# Editing a minibinder against an HTH hxlR-type domain-containing protein

The target is an HTH hxlR-type domain-containing protein from Eubacteriales.

Target sequence: MKKDKEKKKKRSREETASSKSSKDLKKQAAQQEKQPIVSPKEEEKVSENADNADSLLALALSKVGGKWKLRILLALENCAQDALRYGEIKSIVSGITDMMLSQSLRELTADGLIERRQYQEIPPKVEYRLSPSAKGAVPAAQQMAEWAKTF

Starting binder: DDDDFSDSDFYGWVMSYEDDVDPEEVFAQLYSLLSRLSPRRRRRYMRLFRRLFRLRFPRYYRRFFRRW

All structures and binding effects here are computed rather than measured.

## M15R and E24L

The starting binder is our first template, meaning the best design so far. Its M15, in helix 1, makes a backbone hydrogen bond to target R106, while its E24, in helix 2, has no steady contact. In the presence of M15R and E24L, predicted binding appears diminished. The mutant cannot be placed reliably on the target; repulsion between the new arginine and R106 is one possible cause.

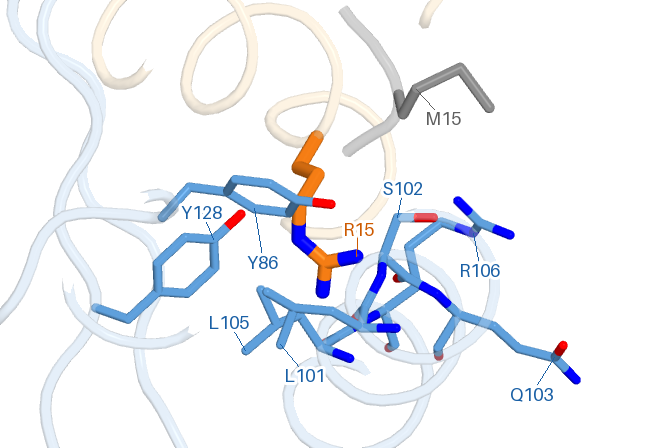
M15R overlaid on the template's pose near target S102 and R106, with the old side chain gray, the new orange and target residues blue. Only one of the repeated predictions is pictured each time, with dashes for its possible hydrogen bonds; a bond that most other predictions lack is treated as absent in the text.

## Y11R, S16N and Q29M

In helix 1, binder Y11 rests against target Y86 and D98, and binder S16 hydrogen-bonds to target R116 and Y128. In helix 2, Q29 hydrogen-bonds to target Q118. These edits yield a binder predicted to grip less firmly than the template. Its pose is uncertain, and disturbing any of these contacts could be responsible.

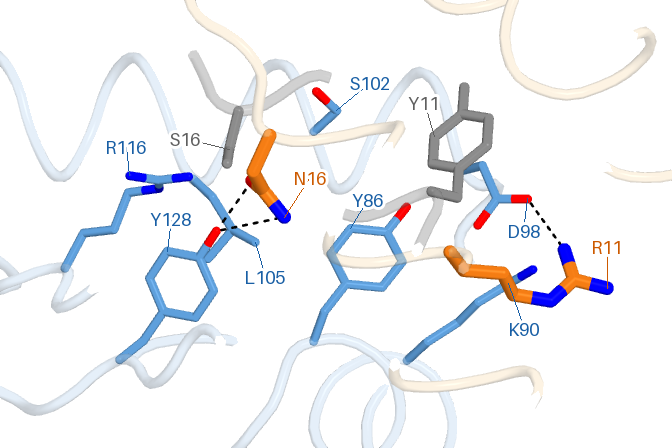
S16N and Y11R with target Y86, D98, R116 and Y128.

## M15R, D20L and D22N

Binder M15, beside target R106, changes again, now with loop residues D20 and D22, which lack steady contacts. The mutant is predicted to underperform the template, and no dependable pose emerges. Suspicion of arginine at 15 grows, although neither mutant isolates it.

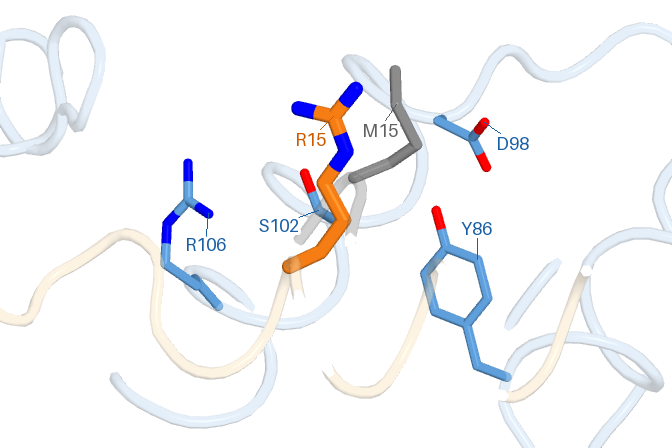
M15R with target Y86, D98, S102 and R106.

## Y11M, G12S and D22N

Binder Y11 lies against target Y86 and D98, its helix neighbor G12 grazes target Y86 and Y128, and loop residue D22 has no stable partner. With these edits in place, predicted binding falls. The pose is unresolved, but the lost ring or crowding at position 12 may contribute.

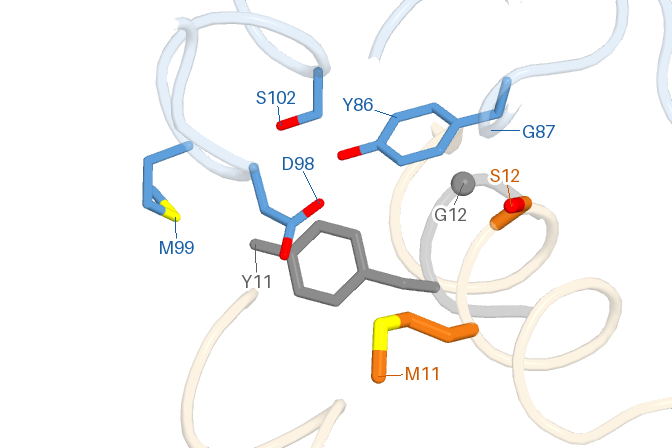
Y11M and G12S with target Y86, G87 and D98.

## D9V and Y11V

In helix 1, binder D9 forms a salt bridge with target R85 and a hydrogen bond to the backbone of target G87; binder Y11 meets target Y86 and D98. In the presence of both valines, modelled binding appears diminished. No reliable pose is found. Valine cannot replace aspartate's polar bonds and is a mediocre helix former, either of which may matter.

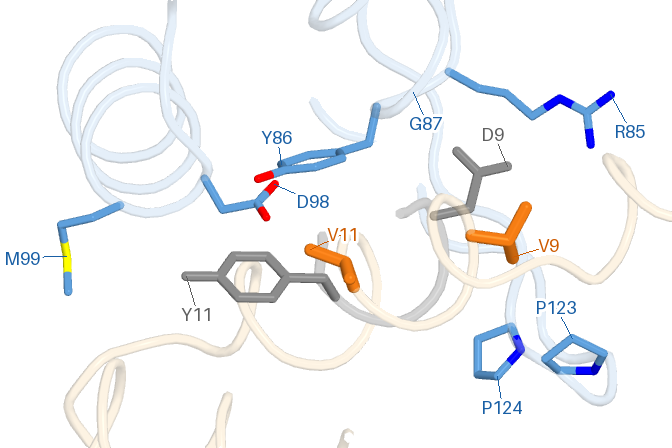
Y11V and D9V with target R85, Y86, G87 and D98.

## M15L and S16T

Binder M15 bonds through the backbone to target R106, and binder S16 hydrogen-bonds to target R116 and Y128. These conservative edits yield a binder predicted to grip far more firmly, and it becomes the template.

Those bonds survive. L15 adds contact with target S102, while T16 nestles against target Y86, S102, L105 and Y128 and adds a backbone bond to R116. Binder G12 gains backbone bonds to R116 and Y128. Threonine's extra methyl probably fills spare room while its hydroxyl keeps working, though leucine may share the credit.

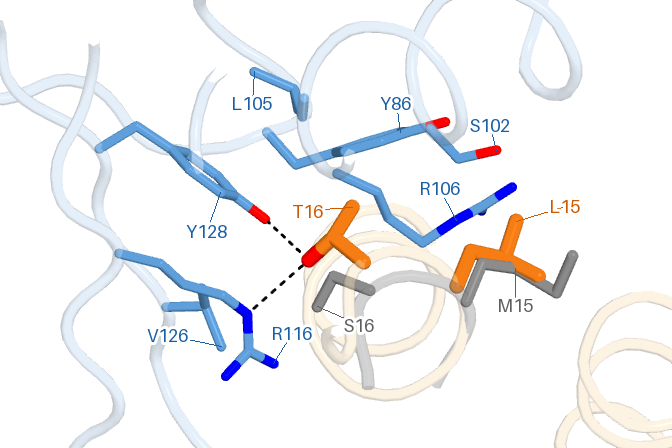
S16T and M15L with target Y86, S102, L105, R116 and Y128.

## S8R and F10L

In helix 1, binder S8 brushes target Y86 and G87, and binder F10 just reaches target P123. The mutant is predicted to underperform the template by a wide margin. It has no trustworthy pose, and such light contacts hardly explain the loss, although arginine might be repelled by target R85 or K90.

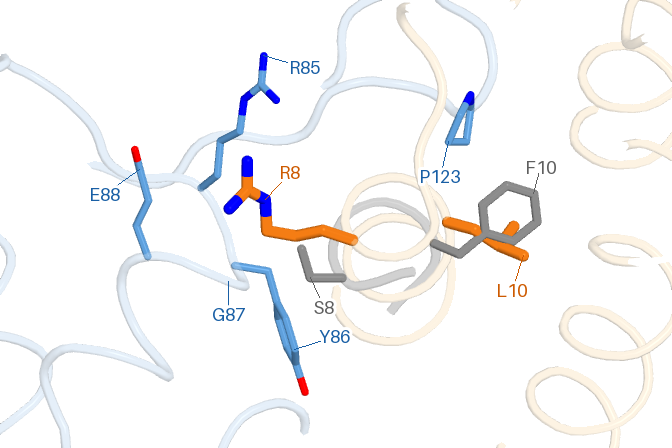
S8R and F10L overlaid on the template's pose near target R85, Y86, G87 and P123.

## S6I and G12I

Binder S6, in a loop, has no lasting contact, whereas the backbone of binder G12 bonds to target R116 and Y128. With both isoleucines in place, predicted binding falls sharply. The pose is uncertain; a branched side chain at 12 plausibly stops helix 1 from approaching closely.

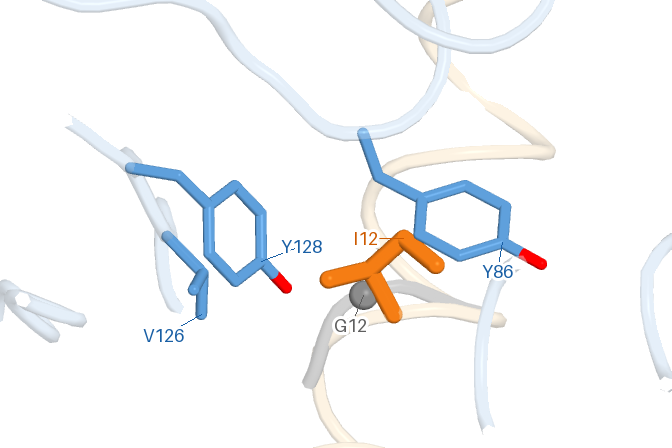
G12I overlaid on the template's pose near target Y86, V126 and Y128.

## S8D, Y11I and Y17Q

Binder S8 skims target Y86 and G87, and binder Y11 leans on target Y86 and D98. Loop residue Y17 touches target R116 and hydrogen-bonds to Q118. In the presence of these edits, predicted binding appears enhanced, and all are carried forward.

D8 sits against G87 and forms a salt bridge with target K90, despite the nearby negative D98. I11 keeps tyrosine's partners, Q17 makes only glancing contact, and binder W13 gains packing against target V126. Binder G12 and W13 lose backbone bonds to the target, a cost the salt bridge may outweigh.

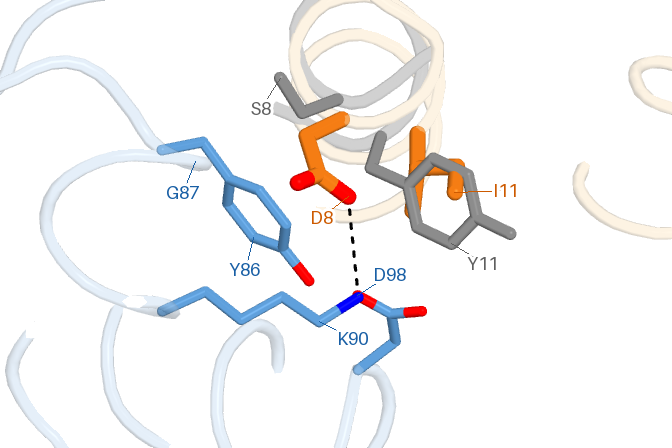
S8D and Y11I with target Y86, G87, K90 and D98.

## I11Y, T16E and L33V

Binder I11 contacts target Y86 and D98, T16 fills the pocket by target L105 and Y128, and L33, in helix 2, meets target P123. These edits yield a binder expected to grip far less firmly than the template. It cannot be positioned with confidence. Glutamate is probably too long and too charged for threonine's pocket, though the other edits may contribute.

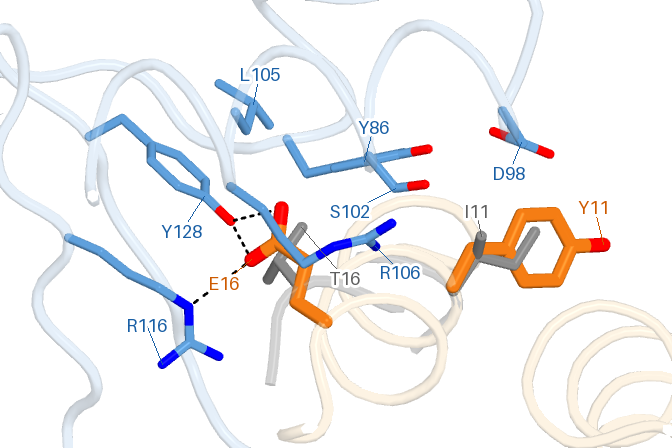
T16E and I11Y with target Y86, D98, L105, R116 and Y128.

## F5M, Q17F and L33K

The binder's loop residue F5 and its L33 both rest on target P123, while its Q17 grazes target R106, R116 and Q118. The mutant is predicted to underperform the template. M5 reaches target P123 and P124, K33 shifts to P124, and F17 remains loosely engaged. Flexible or charged side chains may suit this proline-rich loop less well.

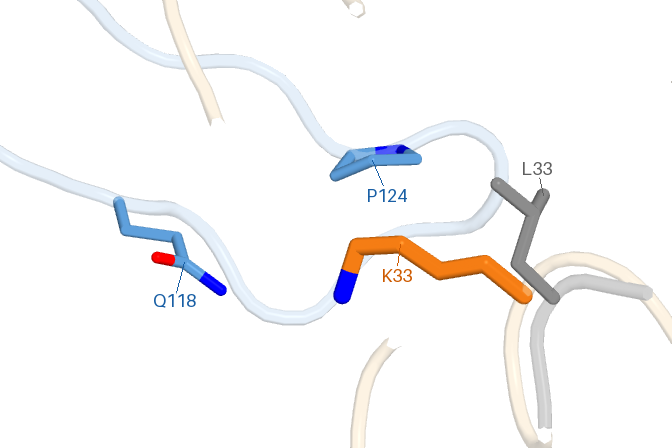
L33K near target Q118 and P124, with the old binder overlaid on the new pose.

## T16D and S32L

Binder T16 combines pocket packing with hydrogen bonds to target R116 and Y128; S32, in helix 2, touches target I122. With these edits in place, computed binding falls steeply. L32 still meets I122, and D16 even forms a salt bridge with R116, but it loses contact with target Y86, S102 and L105. Charge pairing apparently cannot replace a snug fit here.

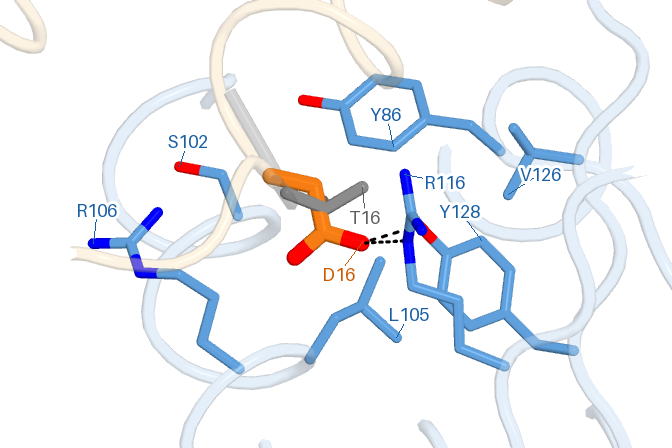
T16D with target Y86, S102, L105, R116 and Y128.

## W13Y, R36K and R56A

Binder W13, in helix 1, lies on target P124 and V126. R36, in helix 2, touches target I122 and bonds to its backbone, and R56, in helix 3, abuts the like-charged target R106. In the presence of these edits, predicted binding appears greatly diminished.

Y13 contacts target Q118 and P124, K36 loses the hydrogen bond, and A56 disengages, although binder D19 gains a salt bridge with R106. The lost arginine contacts may matter, but no edit is isolated.

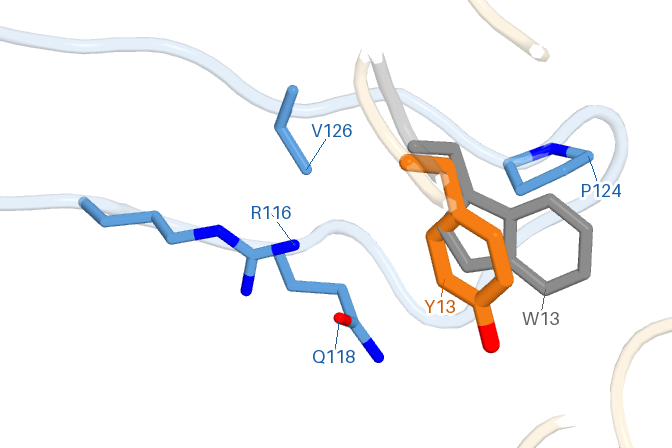
W13Y with target R116, Q118, P124 and V126.

## F5I, D8H and Q29N

Binder F5 meets target P123, D8 pairs with target K90, and Q29 hydrogen-bonds to target Q118. These edits yield a binder predicted to grip less firmly than the template. I5 retains its partner, H8 touches K90 without a salt bridge, and the shorter N29 loses its hydrogen bond. The missing polar bonds are a likely cause.

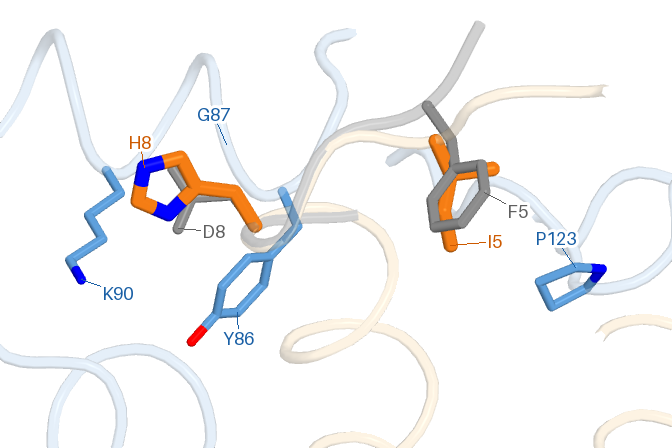
D8H and F5I with target G87, K90 and P123.

## D8N and I11Y

Binder D8 bridges to target K90, and binder I11 sits against target Y86 and D98. The mutant is predicted to underperform the template. Y11 keeps the same partners, while neutral N8 touches target G87 but loses the salt bridge. This again suggests that negative charge helps at 8, though position 11 could also contribute.

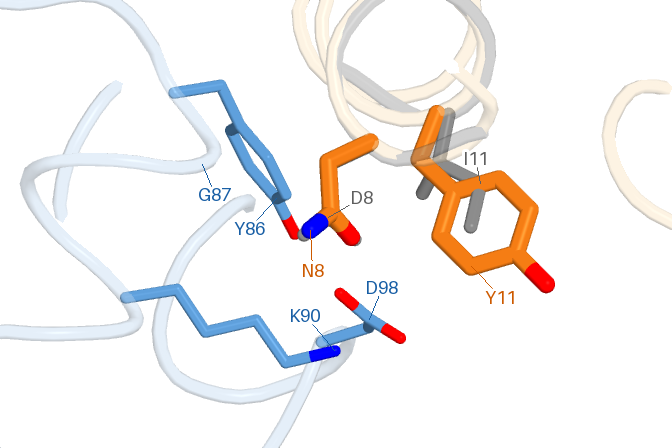
D8N and I11Y with target Y86, G87, K90 and D98.

## W13Y, E18P and D22N

Binder W13 rests on target P124 and V126; loop residues E18 and D22 have no steady contacts. With these edits in place, predicted binding rises, and the mutant becomes the template.

Y13 touches target Q118, P124 and V126, hydrogen-bonds to Q120 and makes a backbone bond to R116. Binder F5, D9 and F10 gain packing along target I122 to P124, while binder Q29 and L33 release target Q118 and P123, respectively. Tyrosine's hydroxyl may help, and proline may stiffen the binder loop. Since W13Y also appears in a much poorer mutant, the accompanying edits evidently matter.

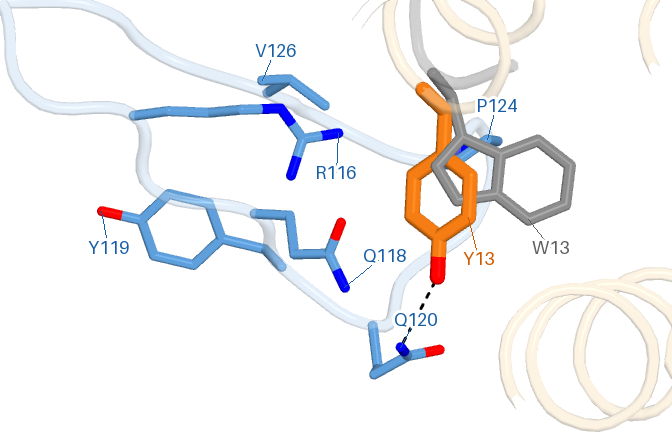
W13Y with target R116, Q118, Q120, P124 and V126.

## G12Q, L33M and L37F

Binder G12 lightly contacts target Y86, R116, V126 and Y128. L33 now lies along target Q120 to I122, and loop residue L37 brushes I122. In the presence of these edits, modelled binding appears greatly diminished, so the template stays.

Q12 presses against Y86 and V126 and bonds to the backbone of target P124, M33 meets I122 and P124, and F37 disengages. Binder Y13 loses its bonds to R116 and Q120, suggesting that bulk at 12 displaces helix 1.

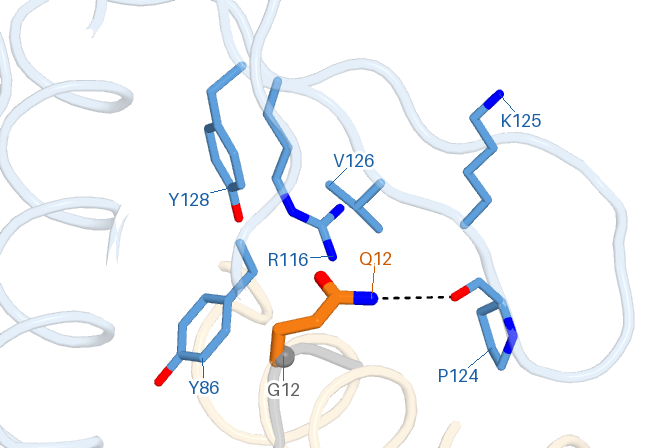
G12Q near target Y86, P124 and V126, with the old binder overlaid on the new pose.

## The final design

The best design carries S8D, Y11I, W13Y, M15L, S16T, Y17Q, E18P and D22N. It is predicted to bind far better than the start, with a confidently modelled interface.

Final binder: DDDDFSDDDFIGYVLTQPDDVNPEEVFAQLYSLLSRLSPRRRRRYMRLFRRLFRLRFPRYYRRFFRRW

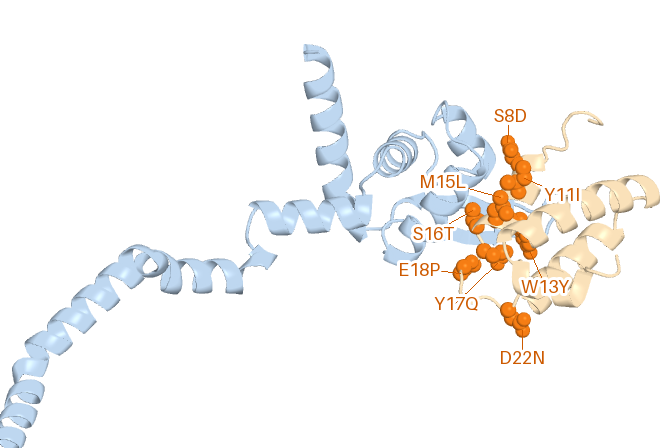
The final complex, with the target pale blue, the binder pale orange and side chains that differ from the start as orange spheres.

## What this target wants

The predictions favor an interface carried by binder helix 1, with the caveat that every edit is tested alongside others. They favor threonine at 16, packing by target Y86 and L105 while bonding to R116 and Y128, with leucine beside it at 15. Aspartates at 8 and 9 pair with target K90 and R85. Isoleucine suits 11, glycine at 12 allows a close approach, and tyrosine at 13 can reach target Q120 in a suitable context. Hydrophobic binder residues F5, F10 and L33 cover the target loop around I122 to P124.

The predictions disfavor designs with a side chain at 12, an acid at 16, arginine at 8, 11 or 15, or either aspartate's salt bridge removed. They reward new contacts mainly when the close fit of helix 1 is preserved.